Interviewer: The target is a bacterial type II toxin-antitoxin system toxin of the RelE/ParE family.

Target sequence: MQIRWLPSAAEDLEGIHEYLSSNHPNYAARTIRAIYEAVQGLRRFPYRGRPTSEPGVRVMQLPRSPYLIFYRLHEGAIEVLYIRHGAQDNPL

Starting nanobody sequence: QVQLVESGGGLVQPGGRLRLSCAASGFTGRISLTQWYRQSPGTERELVAAILYVVDFTDYGDSVKGRFTISRDNAKTTVYLEMNSLKPEDTATYYCSASRRNTEYWGRGTQVTVSS

Computed backbone of the complex, before any changes:
């Protein structure tokens, strides 16, 4: 199953990298890699994220990280939609 | 005016190699993502390769992994798809797309034909 990064998710990842590079530089590279690797893990476990209130959209939280990865399964691919900071706790 | 132009397609024998280019112009800011897609007649577009600019993370479709390499130049205005060990199944029109500010831009495509 392929992984497809939507423009919004790629821009979110870039914004997270910029923020962390300016404010927590020793943490930035590890965090971006952890997000990327968690997304790659969806190839093996595409239903790992829990459902959200948005139909078809799932959310996955990284261990030891505040980031939430929103994705969907669409046309045989895993589409990464956007990434949010976990301070937003919305029951799904 | 934002424009993407693919080049480098052509006719090649099985086992051959090609290098496709995707030249971007008119972008007023940072590109976040460039992707290569391919499409044969009667099929849906297939994602071939992607590069996330944030730390140059690359990813590939299962059918091309190990044979194709996506990269970008130091000026970050051109993205390449290096295609090795080409097979007849790689015959398709190849399109690049680039993303900025939640907008996805597409080129017109370049034809790759792998035939003996």
């Amino acid at each position: 199953m392929q992984i497809r990064w939507l423009p919004s998710a790629a821009e979110d990842l870039e914004g997270i990298h910029e923020y962390l590079s300016s404010n927590h530089p020793n943490y930035a590279a590890r965090t971006i890699r952890a997000i990327y690797e968690a997304v790659q893990g969806l190839r093996r476990f595409p239903y790992r994220g829990r459902p959200t209130s948005e139909p078809g959209v799932r959310v996955m939280q990284l261990p030891r990280s505040p980031y939430l990865i929103f994705y969907r399964l669409h046309e045989g691919a895993i589409e990464v939609l956007y990434i949010r900071h976990g301070a937003q706790d919305n029951p799904l | 005016q934002v424009q993407l132009v693919e080049s480098g397609g052509g006719l090649v024998q099985p086992g051959g190699r090609l290098r496709l280019s995707c030249a971007a112009s008119g972008f007023t800011g940072r590109i976040s993502l460039t992707q290569w897609y391919r499409q044969s007649p009667g099929t849906e577009r297939e994602l071939v390769a992607a590069i996330l600019y944030v730390v140059d993370f690359t990813d590939y479709g299962d059918s091309v992994k190990g044979r194709f390499t996506i990269s970008r130049d130091n000026a970050k205005t051109t993205v390449y798809l290096e295609m090795n060990s080409l097979k007849p199944e790689d015959t398709a029109t190849y399109y690049c797309s680039a993303s900025r500010r939640n907008t996805e831009y597409w080129g017109r495509g370049t034809q790759v034909t792998v035939s003996s």

Designer: Every structure and outcome here is a computed prediction, with no binding measurements behind it.

Interviewer: The first round replaces T with F at position 58, numbering sequentially along the chain. What happens?

Designer: The design is predicted to bind worse. The binder's T58, in CDR2, makes a backbone hydrogen bond to the target's Y36, while F58 has no lasting contact. The bulky ring may disturb the local backbone. The starting design remains our template, the best so far.

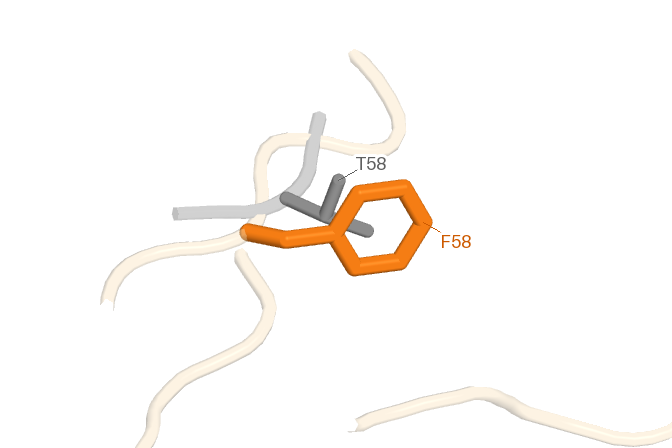
T to F at position 58, with the old side chain gray, the new one orange and no target residue, otherwise blue, near enough to draw. Only one of the repeated predictions is pictured each time, with dashes for its possible hydrogen bonds; the text counts only contacts that most of the models share.

Interviewer: And L to K at position 52?

Designer: Predicted binding is far weaker. L52, also in CDR2, rests against the target's W5, A10 and Y36. With lysine, the nanobody cannot be placed reliably on the target, probably because a charge is costly on so hydrophobic a patch. Leucine stays.

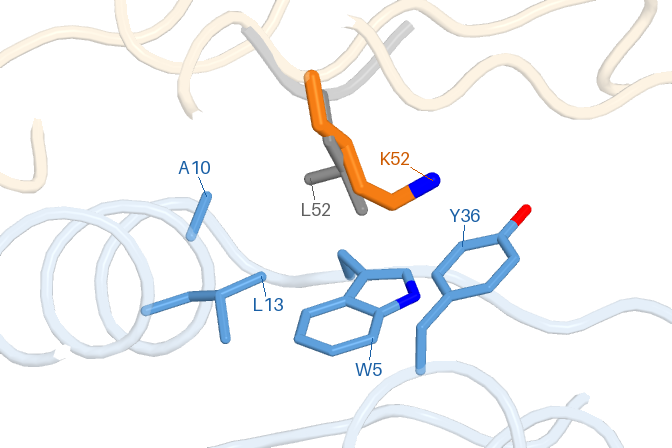
L to K at position 52, with the target's W5, A10, L13 and Y36.

Interviewer: What about R to K at position 30, L to A at position 52 and N to V at position 102 together?

Designer: The predicted effect is strongly negative, again without a trustworthy binding pose. In the template, R30 in CDR1 forms salt bridges with the target's E14 and E18, and N102 in CDR3 meets its S8 and E11. Alanine could leave a gap on the hydrophobic patch, but the replacements cannot be judged separately. None is kept.

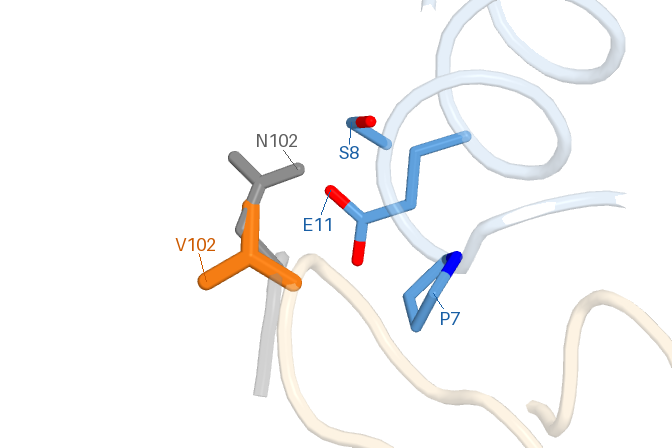
N to V at position 102, with the target's P7, S8 and E11.

Interviewer: Suppose we combine L to V at position 33, L to I at position 52 and D to G at position 59?

Designer: That is predicted to bind far worse, so the template stands. The binder's V33, in CDR1, trades the target's W5 for P7 while keeping A10. I52 loses the target's Y36, and G59 gives up a salt bridge to its R43. The pose shifts, and the framework's L47 loses a backbone hydrogen bond to the target's Q2. Any of the replacements could contribute.

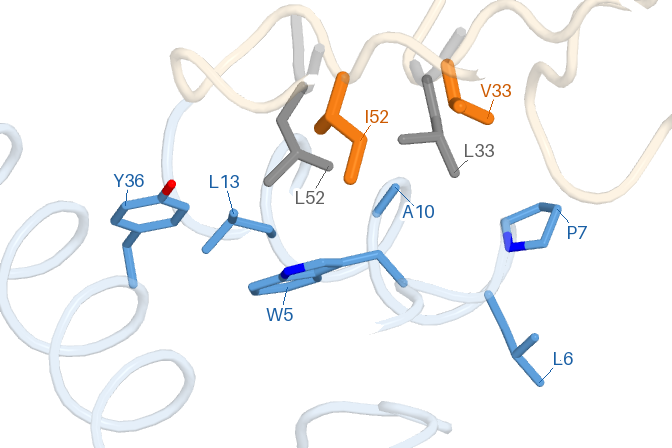
L to I at position 52 and L to V at position 33, with the target's W5, L6, P7, A10, L13 and Y36.

Interviewer: How does V to L at position 54 fare?

Designer: Predicted binding is weaker. V54, in CDR2, lies against the target's L13, E14 and H17. Leucine keeps those and adds the target's I32, so the contacts don't explain the loss. The longer side chain may fit less comfortably. Valine stays.

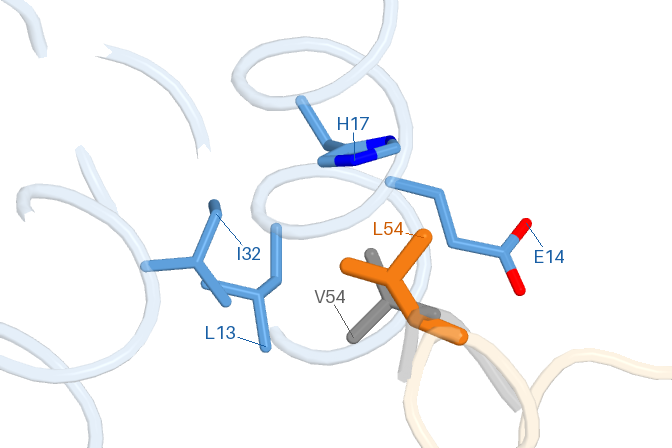
V to L at position 54, with the target's L13, E14, H17 and I32.

Interviewer: And F to L at position 57?

Designer: This design is predicted to bind better and becomes the template. The binder's F57, in CDR2, touches the target's I32, R33 and Y36, whereas leucine keeps only R33 and Y36. A ring is apparently unnecessary here, though the contacts give no clear reason for the gain.

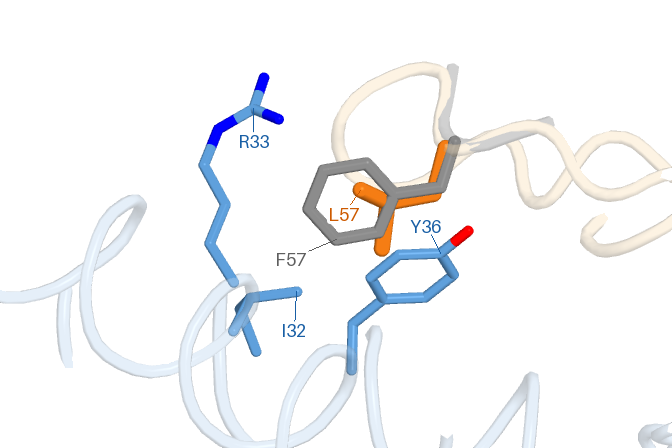
F to L at position 57, with the target's I32, R33 and Y36.

Interviewer: What does N to R at position 102 do?

Designer: Predicted binding is about the same. Arginine keeps the backbone hydrogen bond to the target's E11, touches its S8 and adds salt bridges to E11 and D12. However, it approaches the target's positive R84, and the binder's R101 loses its own bond to E11. These effects may cancel. The template is unchanged.

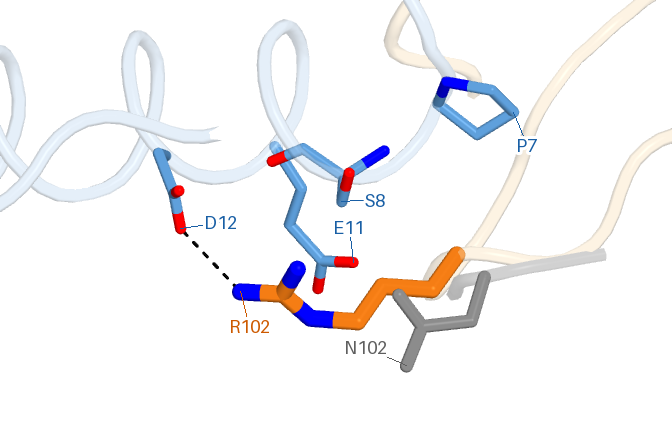
N to R at position 102, with the target's P7, S8, E11 and D12.

Interviewer: Take I to V at position 31, S to Y at position 99 and R to N at position 100 together.

Designer: Predicted binding is much weaker, and all are dropped. The binder's residue 31 still only grazes the target's E14, residue 99 still meets P7, and residue 100 loses a faint contact with E11. Nearby, the binder's R101 and N102 lose their backbone hydrogen bonds to E11, and its L33 leaves the target's A10. Tyrosine might push CDR3 out of place, but this round doesn't isolate it.

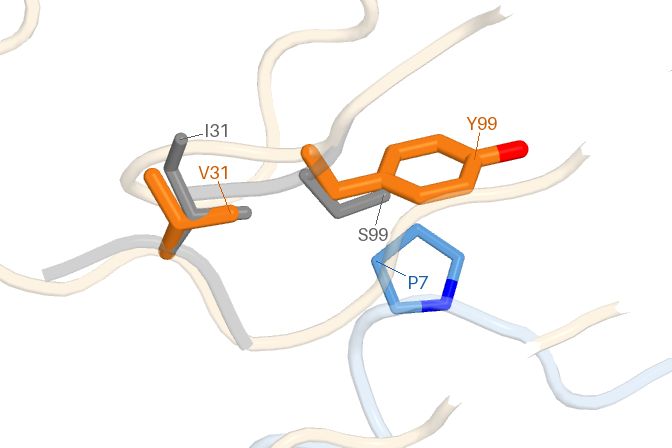
S to Y at position 99 and I to V at position 31, with the target's P7.

Interviewer: What about reversing a charge, R to D at position 101?

Designer: The predicted effect is neutral, so arginine stays. Both residues make a backbone hydrogen bond to the target's E11, although aspartate brings like charges close. This CDR3 position seems to contribute mainly through its backbone.

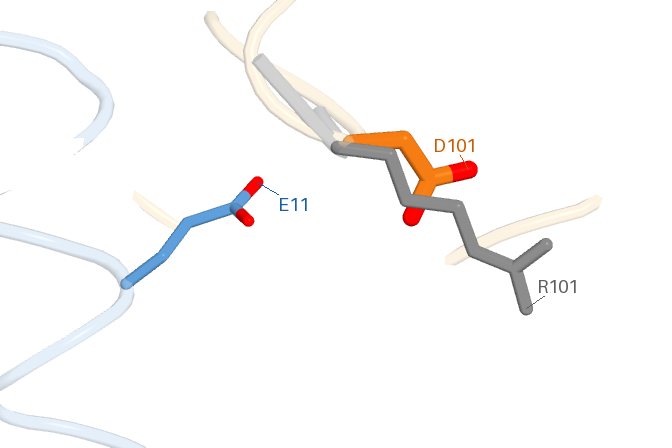
R to D at position 101, with the target's E11.

Interviewer: And V to L at position 55?

Designer: Predicted binding is stronger, giving a new template. V55, in CDR2, only brushes the target's H17, A29, I32 and R33, while leucine settles against them. Its extra reach probably fills a gap between the target's helices. The binder's L52 also regains contact with the target's Y36, though R30 lies less closely against the target's E14.

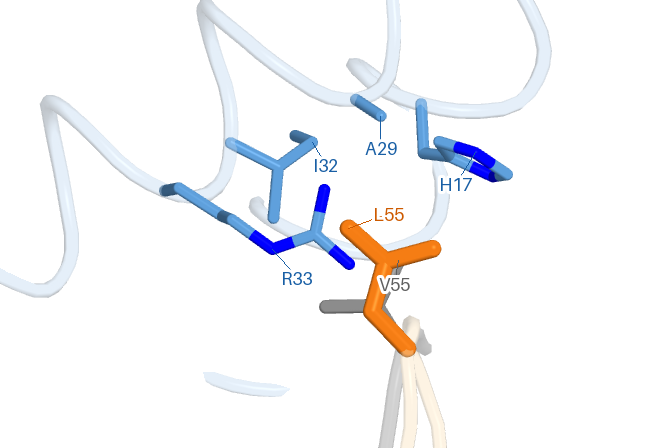
V to L at position 55, with the target's H17, A29, I32 and R33.

Interviewer: Next come S to T at position 32, N to R at position 102 and E to Q at position 104.

Designer: The predicted effect is positive, and all enter the template. In CDR1, serine was touching the target's A10, and threonine extends that to E11 and E14. R102 still meets the target's S8 but lacks asparagine's hydrogen bonds to S8 and E11, and Q104 eases away from its P7. Threonine's added methyl group is a plausible contributor, but it is not tested alone.

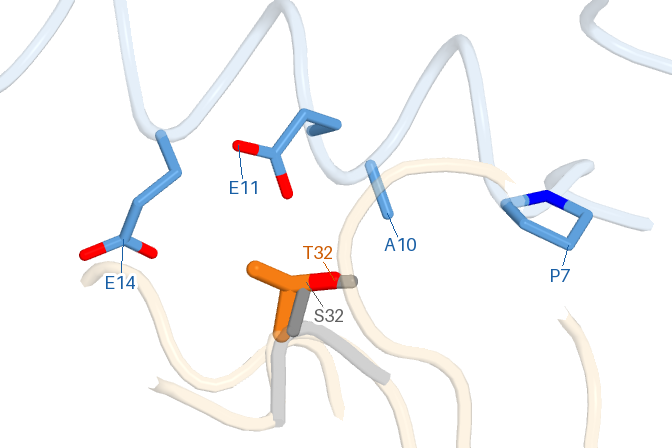
S to T at position 32, with the target's P7, A10, E11 and E14.

Interviewer: How about S to I at position 99?

Designer: It is predicted to bind worse. Either side chain meets the target's P7, but with isoleucine the binder's T32 loses the target's A10 and L47 loses the target's R4. Extra bulk here may lever the surfaces apart, which would also fit the tyrosine round. Serine stays.

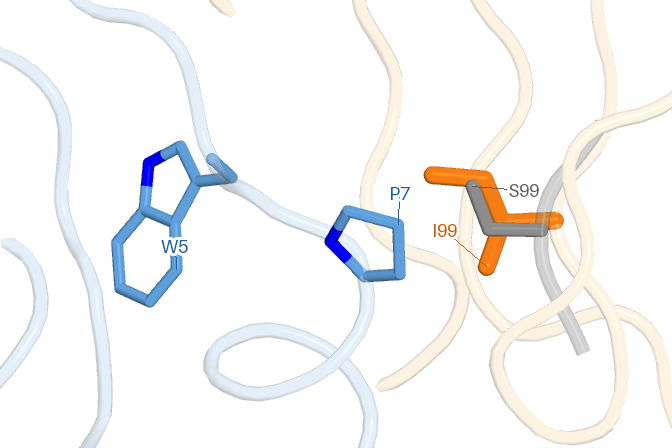
S to I at position 99, with the target's W5 and P7.

Interviewer: What does V to L at position 54 do in this template?

Designer: The predicted effect is again negative. Valine now touches the target's L13, H17 and I32 and makes a backbone hydrogen bond to E14. Leucine touches them all but loses that bond, and the binder's T32 leaves the target's A10. New polar contacts from the binder's Y60 and D62 to the target's R43 apparently don't compensate. Valine is retained.

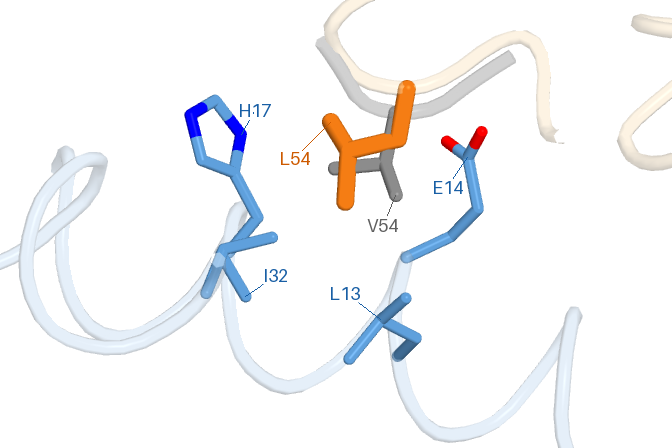
V to L at position 54, with the target's L13, E14, H17 and I32.

Interviewer: And L to G at position 55?

Designer: Predicted binding is weaker, so leucine stays. Glycine has no side chain to reach the target's A29, I32 and R33, and the binder's L52 also loses the target's Y36. Together with the valine comparison, this suggests that filling the space matters.

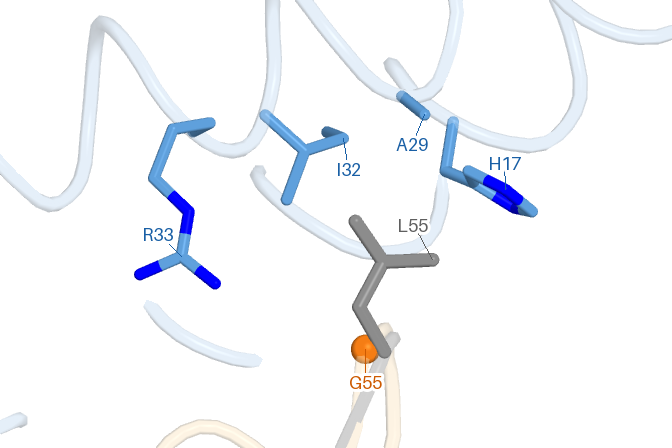
L to G at position 55, with the target's H17, A29, I32 and R33.

Interviewer: Consider T to S at position 32, Q to L at position 35 and L to V at position 52 together.

Designer: The design is predicted to bind much worse and is set aside. The binder's S32 keeps only the target's A10, and L35 loses glutamine's light touch on W5. V52 holds the target's W5 and A10 but misses Y36, as isoleucine did. Leucine's shape may be needed to span that patch, though both comparisons include other replacements.

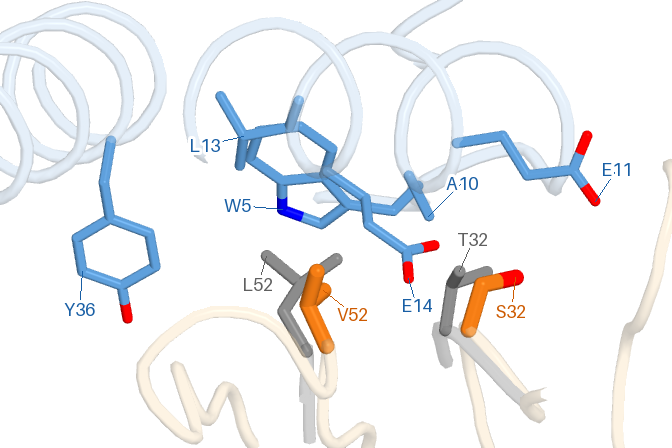
L to V at position 52 and T to S at position 32, with the target's W5, A10, E11, L13, E14 and Y36.

Interviewer: What about L to S at position 33, L to I at position 57 and S to Q at position 99?

Designer: The predicted effect is strongly negative, with no dependable pose, so the template holds. In it, L33 covers the target's W5 and A10, L57 its Y36, and S99 its P7. Losing hydrophobic cover at 33 and adding bulk at 99 are both plausible causes, but the shares are unknown.

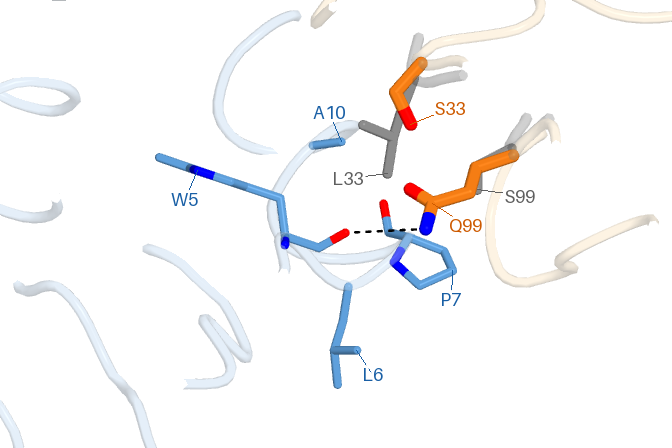
S to Q at position 99 and L to S at position 33, with the target's W5, L6, P7 and A10.

Interviewer: And V to H at position 54?

Designer: Predicted binding is far weaker. Histidine touches only the target's E14, giving up L13, H17, I32 and the backbone hydrogen bond. The binder's T32 and L52 lose contacts too. This spot seems to suit a compact hydrophobic residue, with leucine too long and histidine both larger and more polar. Valine remains.

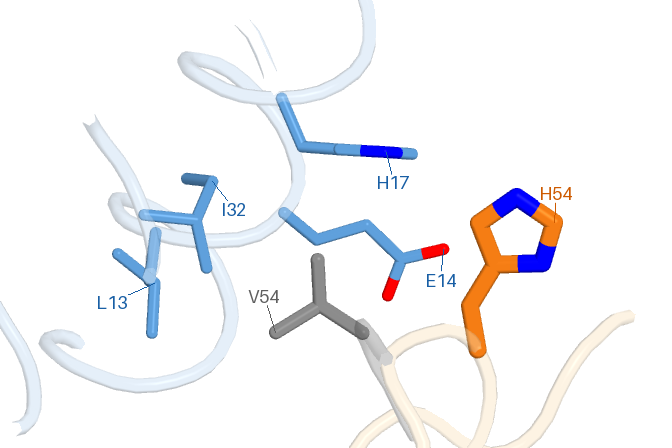
V to H at position 54, with the target's L13, E14, H17 and I32.

Interviewer: What happens with R to S at position 101?

Designer: Predicted binding is essentially unchanged, as is the template. Serine no longer lies against the target's E11 but keeps the backbone hydrogen bond to it. As with aspartate, the side chain appears to matter little.

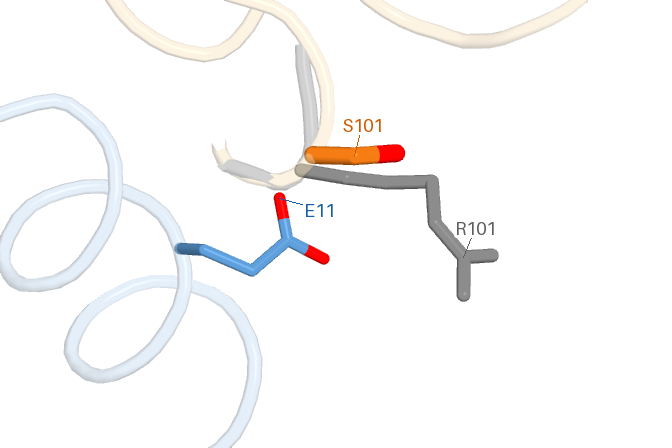
R to S at position 101, with the target's E11.

Interviewer: And L to F at position 57?

Designer: It is predicted to bind about equally well, so leucine stays. Leucine now touches only the target's Y36, and phenylalanine adds I32 and R33 without a predicted benefit. Leucine's earlier advantage may have depended on its surroundings, since the binder's L55 now also covers those residues.

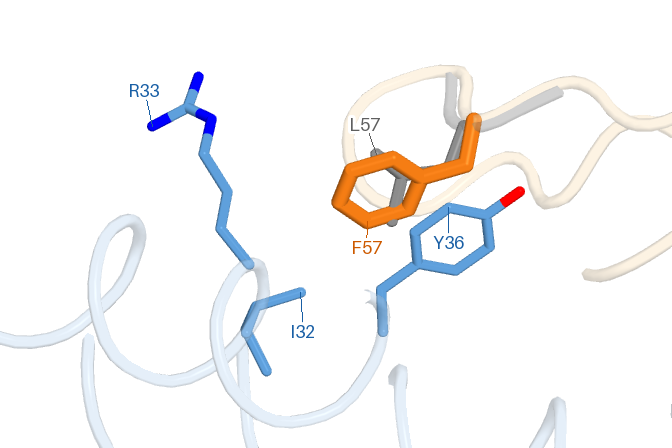
L to F at position 57, with the target's I32, R33 and Y36.

Interviewer: Which design comes out best overall?

Designer: The current template, which is predicted to bind far better than the start, with a confidently modelled interface. It carries S to T at position 32, V to L at position 55, F to L at position 57, N to R at position 102 and E to Q at position 104.

Final sequence: QVQLVESGGGLVQPGGRLRLSCAASGFTGRITLTQWYRQSPGTERELVAAILYVLDLTDYGDSVKGRFTISRDNAKTTVYLEMNSLKPEDTATYYCSASRRRTQYWGRGTQVTVSS

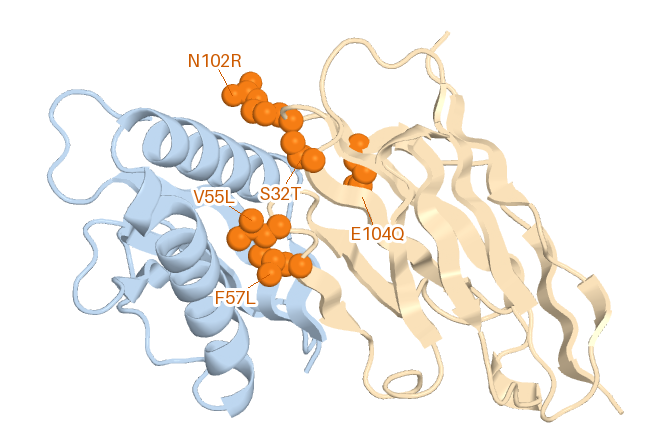
The whole final complex, with the target pale blue, the binder pale orange and side chains that differ from the start as orange spheres.

Interviewer: What does this target want from a binder?

Designer: The predictions favor well-fitted hydrophobic side chains at the center. The binder's L33 and L52 cover the target's W5 and A10, with L52 also reaching Y36. Position 54 suits a compact valine against the target's L13, H17 and I32, while position 55 suits the longer leucine against its A29, I32 and R33. Position 57 accepts leucine or phenylalanine beside the target's Y36.

Around that center, the favored design keeps polar partners: the binder's R30 for the target's E14 and E18, D59 for its Q40 and R43, and T58 for a backbone hydrogen bond to its Y36. It also has threonine at 32 and a small serine at 99. Positions 101 and 102 tolerate some variety.

The predictions argue against charge or a shorter side chain at 52, extra bulk at 54 or 99, a ring at 58 and an empty space at 55. They also caution against choosing a residue just because it touches more of the target.